Scientist: The binder covers a mostly helical surface of a helix-turn-helix domain-containing protein from Paenibacillaceae, where hydrophobic and charged side chains lie side by side.

The target sequence is MTKKLGQDFVEFMEEANQIPEVKEYLTSFSVVIGDLVMARRLQLGWTQKQLAERADTTQARISQIEAAHEGVKMGTINKVFKALGLSNINPEYREDAAGKQFIGI

The starting minibinder, 67 residues long, is MKKKYSLKEILEGVQVFRVLKFLYDLDDKRVKEILFKGGKHFEKKYGKDSPEVKELIEEVEKLLKKQ

The two are predicted to dock like this:
Amino acid sequence: MTKKLGQDFVEFMEEANQIPEVKEYLTSFSVVIGDLVMARRLQLGWTQKQLAERADTTQARISQIEAAHEGVKMGTINKVFKALGLSNINPEYREDAAGKQFIGI
Amino acid sequence: MKKKYSLKEILEGVQVFRVLKFLYDLDDKRVKEILFKGGKHFEKKYGKDSPEVKELIEEVEKLLKKQ
Repeated sequence: MTKKLGQDFVEFMEEANQIPEVKEYLTSFSVVIGDLVMARRLQLGWTQKQLAERADTTQARISQIEAAHEGVKMGTINKVFKALGLSNINPEYREDAAGKQFIGI
Repeated sequence: MKKKYSLKEILEGVQVFRVLKFLYDLDDKRVKEILFKGGKHFEKKYGKDSPEVKELIEEVEKLLKKQ
């Protein structure tokens, strides 16, 4: 049985994250949001134009979101995620070495 | 029959593409370094000159092309 593509992905990302500039870029909020929008749109089989129509915005704005542009208003992002069917977000936070007792209040 | 990819699988592909586009915009040595390290892993697993390593390079080039 051949190895799954997911295992190769993990190893690739581990190597890429050894470059600090890559790690910092990939964890930026704009990149995270852009990747989520693009991946869900592709899952639905939609073009950027089709997503824009459903979200009551423009294709150019969808392109800017997916390219991780920081100037997109949160109101636009909200409409886009509604069109994509977002129900909830489950963020993950790193445990800082200095702050082991974030008590979750 | 069309293969359906899970959202997780599609997101992984998008993230790979994001990394490669970012490195392409920086300079060539960063892309080569990552491919070299990934190639050493694939060489250990699949042998030298395996089709998977060659396909990875080709897929990277396709992902960097404009639509």

What kind of evidence do we have?

Colleague: Every structure and outcome comes from computational prediction, with no binding measured. Each mutant is compared with its parent, the best design up to that point.

Scientist: What does E12M/V14K/V19Y do in the binder's first helix?

Colleague: Predicted binding is much weaker. In the parent, Glu12 touches target Phe9, Val14 sits against target Asp35, Met38 and Ala39, and Val19 meets target Phe12, Met13, Val22 and Leu26. The mutant has no reliable placement. Larger side chains may crowd the valine sites, but no substitution can be singled out.

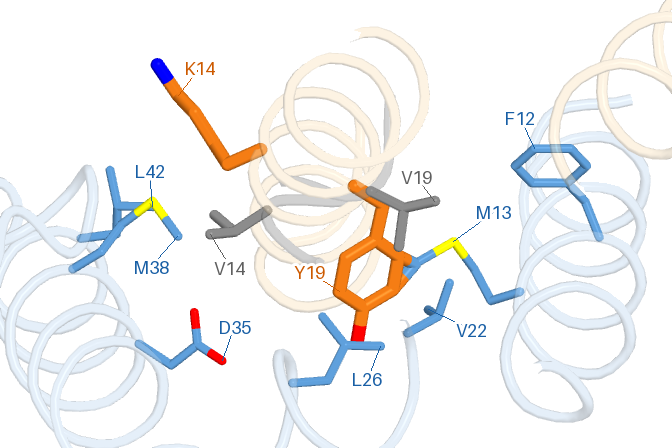
V19Y and V14K near target Phe12, Leu26, Asp35 and Met38, with old side chains gray, new ones orange and target residues blue. Dashes in these pictures mark polar contacts in a single prediction; a bond that most other predictions lack is treated as absent in the text.

Scientist: And K2S/H41W?

Colleague: It comes out ahead in the prediction and becomes the parent. Binder position 2 makes no lasting contact either way. In helix 2, His41 only grazes target Asp8, whereas tryptophan rests against target Asp8 and Phe9, so its broader ring plausibly helps. Binder Arg18 also gains a hydrogen bond to the backbone of target Ala67.

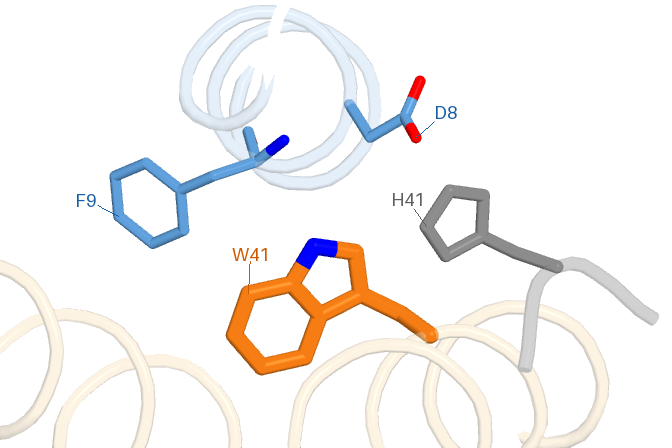
H41W beside target Asp8 and Phe9, with the old binder overlaid on the new pose.

Scientist: How does Q15L/I34L fare?

Colleague: The modelled interaction gets stronger, and both substitutions carry forward. Leu15 keeps target Phe9, a suitable hydrophobic partner, and adds target Asp35. Leu34 retains target Phe12, Glu15 and Ala16 but leaves Ile19. Elsewhere, binder Lys44 forms a salt bridge with target Asp8 and binder Leu56 reaches target Leu42, while the contacts with target Leu36 and Ala67 lapse. The benefit may be spread across the interface.

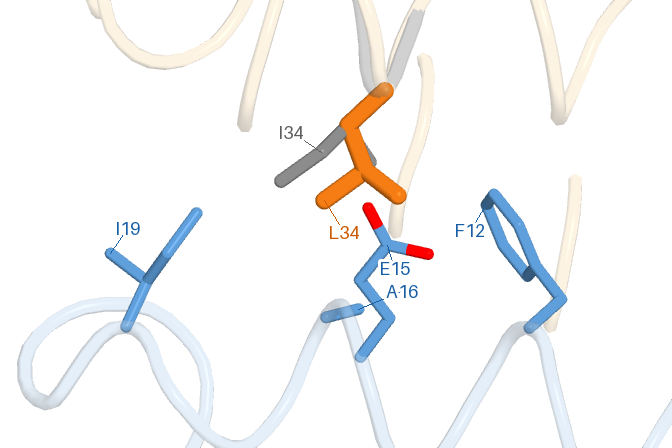
I34L among target Phe12, Glu15, Ala16 and Ile19.

Scientist: What about V19T/F22K?

Colleague: It falls far behind in the prediction, with no dependable pose. The parent's Val19 touches target Phe12, Met13 and Leu26, and its Phe22 covers target Glu21, Val22 and Tyr25. Making both more polar may weaken that largely hydrophobic packing.

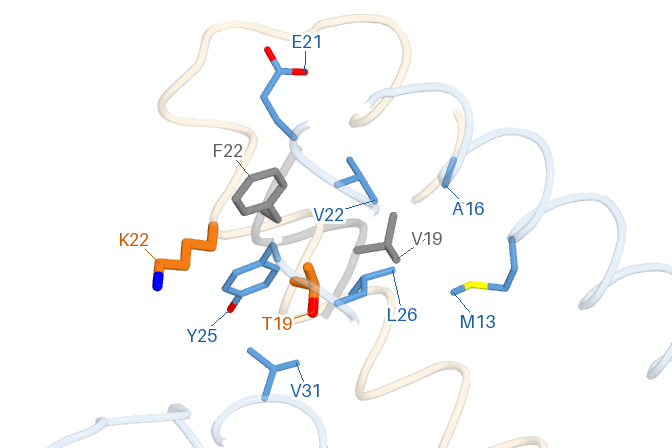
V19T/F22K overlaid on the parent's pose near target Met13, Val22, Tyr25 and Leu26.

Scientist: And V19T/E52Y?

Colleague: Predicted binding is far weaker. Thr19 keeps target Phe12 and Leu26 but loses Met13, while Tyr52, in a binder loop, merely brushes target Leu42 and Gln43. The salt bridge to target Asp8 also disappears. Either substitution could be responsible.

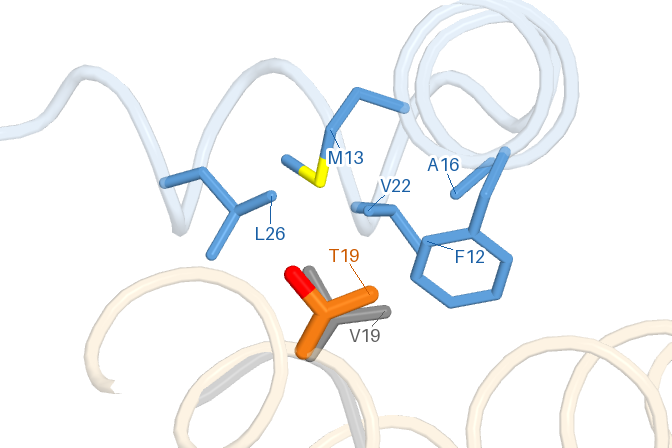
V19T near target Phe12, Met13 and Leu26.

Scientist: What happens with F22P/K37V?

Colleague: It underperforms badly in silico and cannot be placed reliably. The substitutions remove the ring against target Tyr25 and the lysine paired with target Glu15. Proline, lacking a backbone amide hydrogen, may also disturb helix 1.

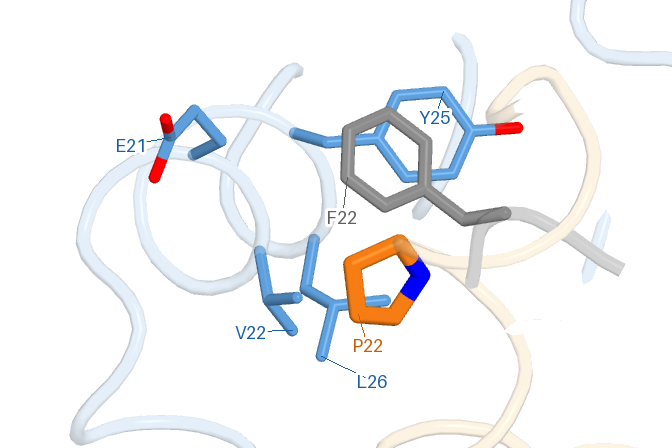
F22P overlaid on the parent's pose beside target Glu21, Val22 and Tyr25.

Scientist: And F22N/L56V?

Colleague: The modelled interaction gets much weaker, and the pose is uncertain. Asparagine offers target Val22 and Tyr25 little hydrophobic surface, and valine in helix 3 may fall short of target Leu42, which the parent's leucine reaches.

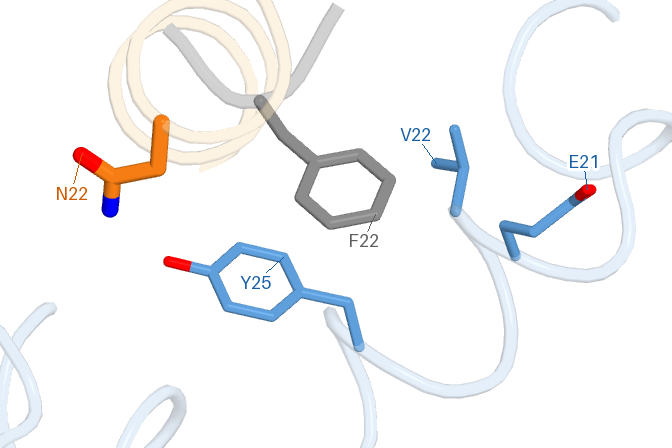
F22N overlaid on the parent's pose near target Glu21, Val22 and Tyr25.

Scientist: What does R18D/L56V do?

Colleague: It comes out far behind in the prediction. Binder Arg18 lies along target Tyr25, Leu26 and Val31, pairs with target Asp35 and hydrogen-bonds to the backbone of target Glu66. Aspartate loses all this and puts a negative charge near that same Asp35, probably repelling it. Val56 only skims target Met38 and Leu42.

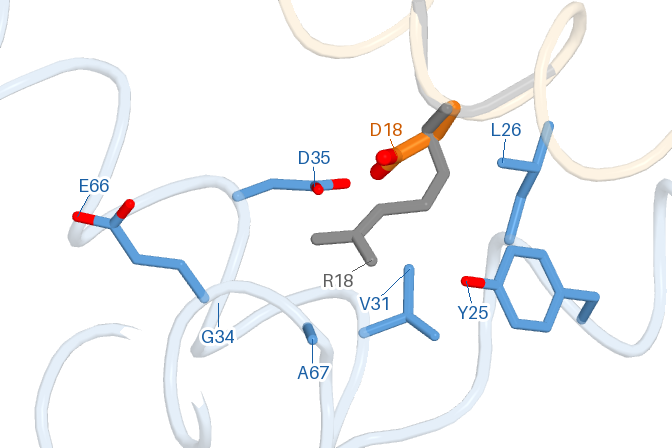
R18D near target Tyr25, Val31, Asp35 and Glu66.

Scientist: How about K3P/L7F/E52Y?

Colleague: Predicted binding is weaker. Phe7 keeps leucine's contacts with target Ala39 and Gln43 and adds Leu36 and Arg40, while binder Pro3 and Tyr52 hardly reach the target. These contacts do not explain the decline.

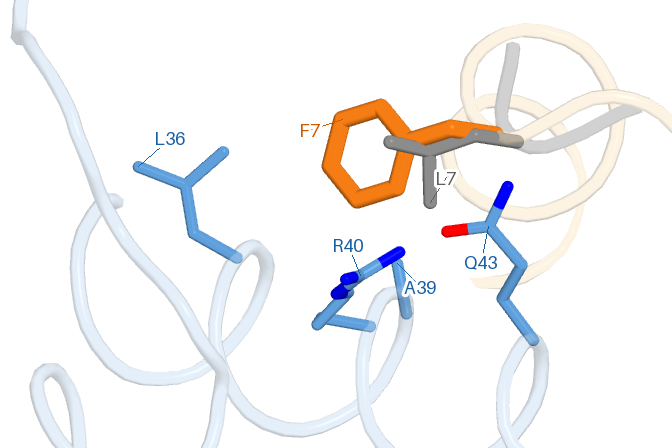
L7F beside target Leu36, Ala39, Arg40 and Gln43.

Scientist: And K4E/F22K/E52Y?

Colleague: This mutant underperforms heavily in silico. Lys22 keeps target Tyr25 but loses Glu21 and Val22, and binder Leu34 leaves target Phe12. Binder position 4 has no stable contact and Tyr52 stays marginal, so lost packing is one possible cause.

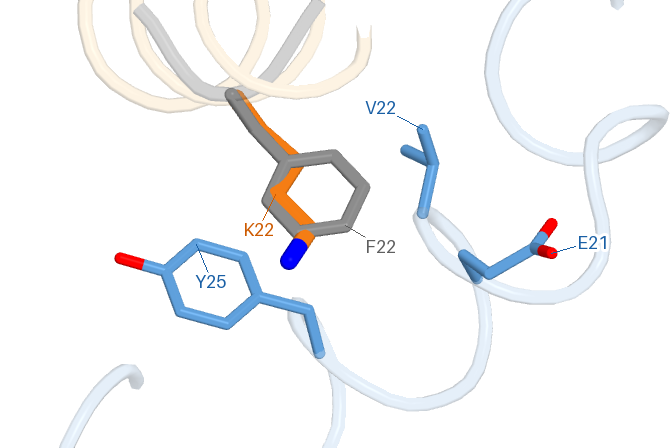
F22K beside target Glu21, Val22 and Tyr25.

Scientist: What comes of V14F/K45Q?

Colleague: The modelled interaction is far weaker, with no trustworthy pose. Phenylalanine may be too bulky where Val14 fits against target Asp35, Met38 and Ala39. Binder Lys45 only grazes target Leu5, though its replacement could contribute.

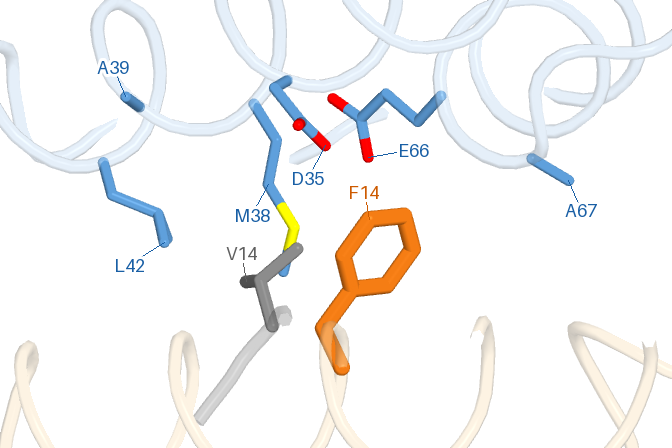
V14F near target Asp35, Met38 and Ala39.

Scientist: And L11F/F22W/W41Y?

Colleague: It lands far behind in the prediction. Phe11 adds target Leu36, Trp22 adds target Ile19, and Tyr41 retains target Asp8 and Phe9. The contacts leave the loss unexplained, and touching more residues evidently guarantees nothing.

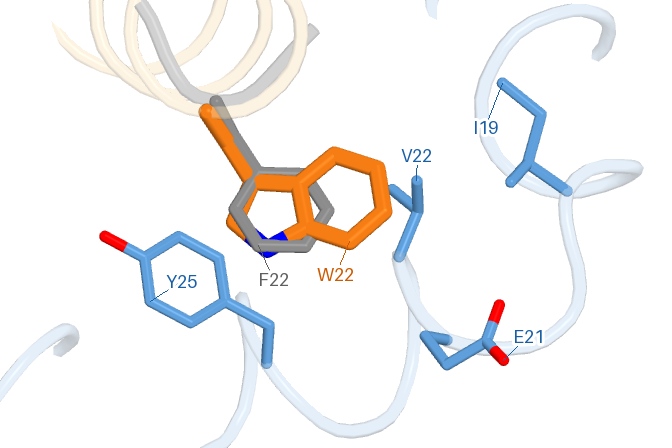
F22W near target Ile19, Glu21, Val22 and Tyr25.

Scientist: What about L7F/L15Q/F22K?

Colleague: Predicted binding is about unchanged, so the parent stays. Gln15 loosens against target Phe9 and Asp35, while Lys22 loses target Glu21 but keeps Val22 and Tyr25. Phe7 adds target Leu36 and Arg40, and binder Lys44 reaches target Leu5. Gains may offset losses, and in this combination the ring at binder position 22 is dispensable.

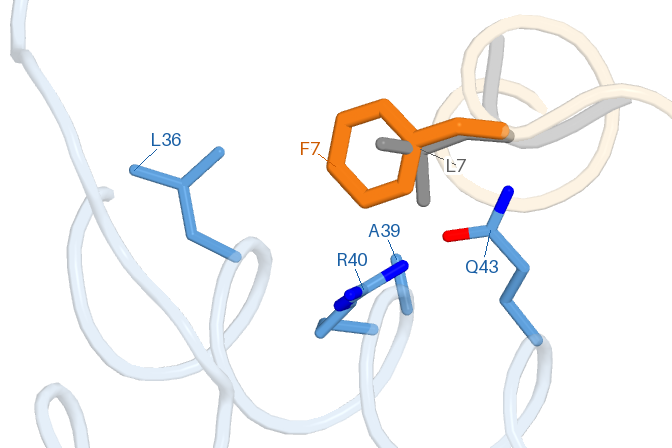
L7F among target Leu36, Ala39, Arg40 and Gln43.

Scientist: How does F22I/K45M do?

Colleague: It underperforms in silico. Ile22 trades target Glu21 for Leu26, and Met45 settles against target Leu5, which binder Trp41 and Lys44 now also contact. Branched isoleucine may fit less well than the ring, but the contacts give no clear cause.

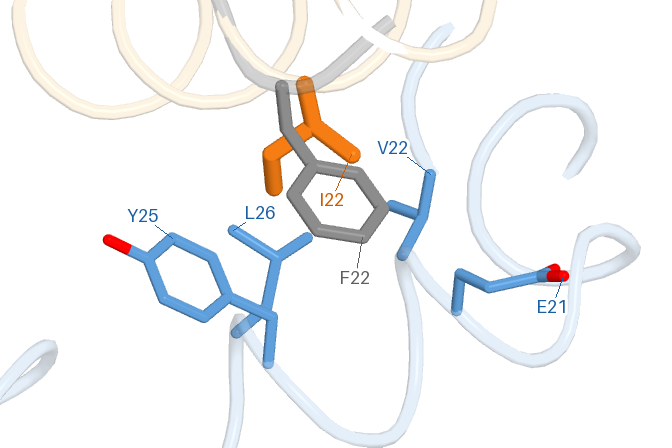
F22I beside target Glu21, Val22, Tyr25 and Leu26.

Scientist: And V16E/L34V/E55D?

Colleague: Predicted binding is much weaker, and placement is unreliable. Glu16 would bring charge to where valine meets target Phe9 and Phe12. The shorter Val34 may pull away from target Ala16, and Asp55 may miss the parent's salt bridge with target Arg41.

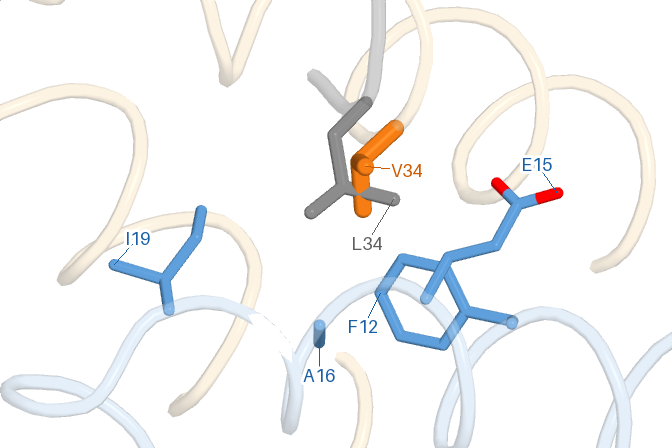
L34V near target Phe12, Glu15, Ala16 and Ile19.

Scientist: What does G38L/L56K do?

Colleague: The modelled interaction gets far weaker. Gly38 lies just within reach of target Phe12 and Leu56 rests on target Leu42, but neither replacement holds a contact. Binder Trp41 loses target Phe9, and binder Glu55 loses target Arg41 and Leu42, suggesting a wider shift.

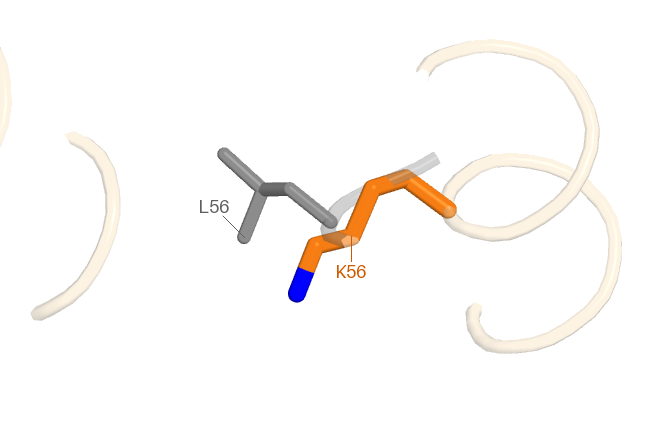
L56K with the old binder overlaid on the new pose and no target residue near enough to draw.

Scientist: And V19A/K44R?

Colleague: It underperforms by a wide margin in silico. Ala19 keeps target Phe12 and Leu26 but loses Met13, while Arg44 preserves the salt bridge with target Asp8. Alanine may underfill its site, although arginine's effect cannot be separated out.

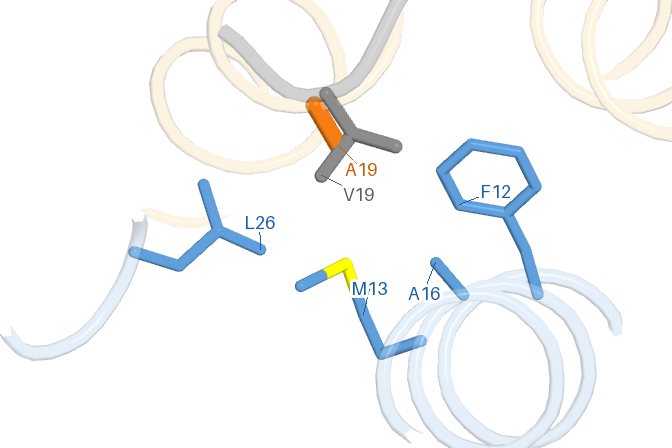
V19A near target Phe12, Met13, Ala16 and Leu26.

Scientist: How about K3P/V19T/D25P?

Colleague: Predicted binding is stronger, making this the parent. Thr19 again loses target Met13, and neither loop proline holds a target contact. However, binder Leu20, Leu23 and Asp28 now meet target Phe12, Val22 and Ile19, respectively. The prolines may stiffen the loops favorably. Threonine also appears in much poorer mutants, so its effect may depend on context.

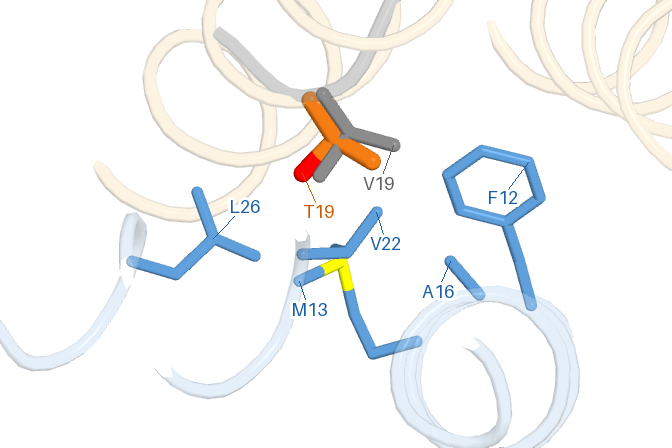
V19T beside target Phe12, Met13, Val22 and Leu26.

Scientist: And I10N/F22K/E52Y?

Colleague: It comes out far behind in the prediction. Asn10 keeps target Ala39, Leu42 and Gln43, Lys22 gains a salt bridge with target Glu21, and Tyr52 leans on target Leu42. Yet binder Arg30, Lys37 and Glu55 lose target Ile19, Phe12 and Leu42, respectively. Those losses, or burying polar asparagine, may outweigh the gains.

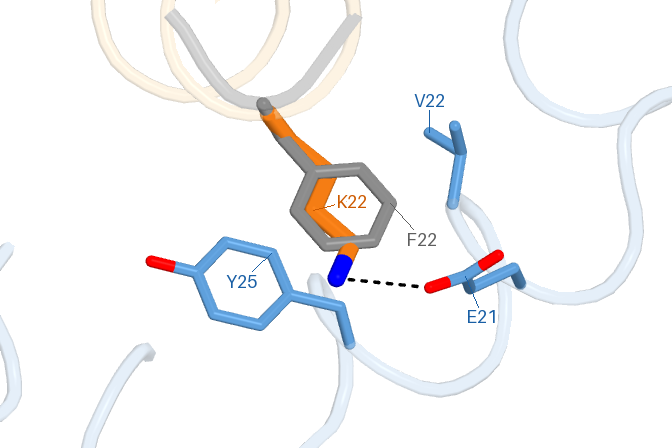
F22K near target Glu21, Val22 and Tyr25.

Scientist: Which design is best overall?

Colleague: The one carrying K2S/K3P/Q15L/V19T/D25P/I34L/H41W, which far outperforms the start in silico and has a confidently predicted interface.

Its sequence is MSPKYSLKEILEGVLVFRTLKFLYPLDDKRVKELLFKGGKWFEKKYGKDSPEVKELIEEVEKLLKKQ

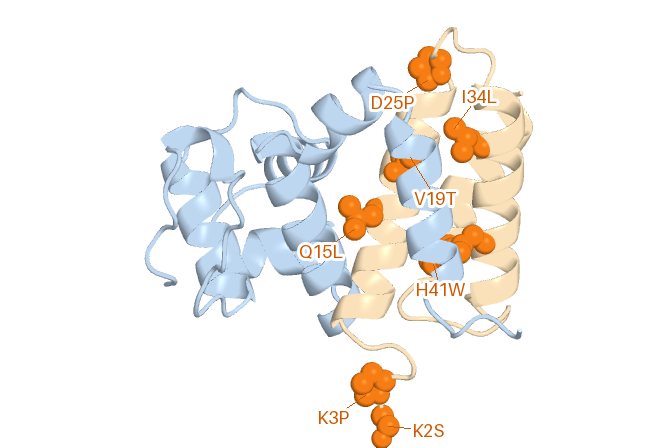
The whole final complex, with the target pale blue, the binder pale orange and side chains that differ from the start as orange spheres.

Scientist: So what does this target want from a binder?

Colleague: The predictions favor a largely hydrophobic first helix, with Leu7, Ile10, Leu11 and a compact Val14 around target Ala39, and Leu15, Val16 and Leu20 over target Phe9 and Phe12. Binder Arg18 supplies a positive charge for target Asp35. Binder position 19 suits valine or, in some settings, threonine, and position 22 generally does best with phenylalanine against target Val22 and Tyr25.

On the other helices, they favor Leu34 against target Ala16, Trp41 on target Phe9 and Leu56 on target Leu42, with binder Lys37, Lys44 and Glu55 pairing with target Glu15, Asp8 and Arg41, respectively.

Because the substitutions come in groups, the warnings are inferences. In the binder, the predictions disfavor bulk at 14 or 38, acidic residues at 16 or 18, very small or large side chains at 19, proline at 22, tyrosine at 52, and a shorter or charged residue at 56.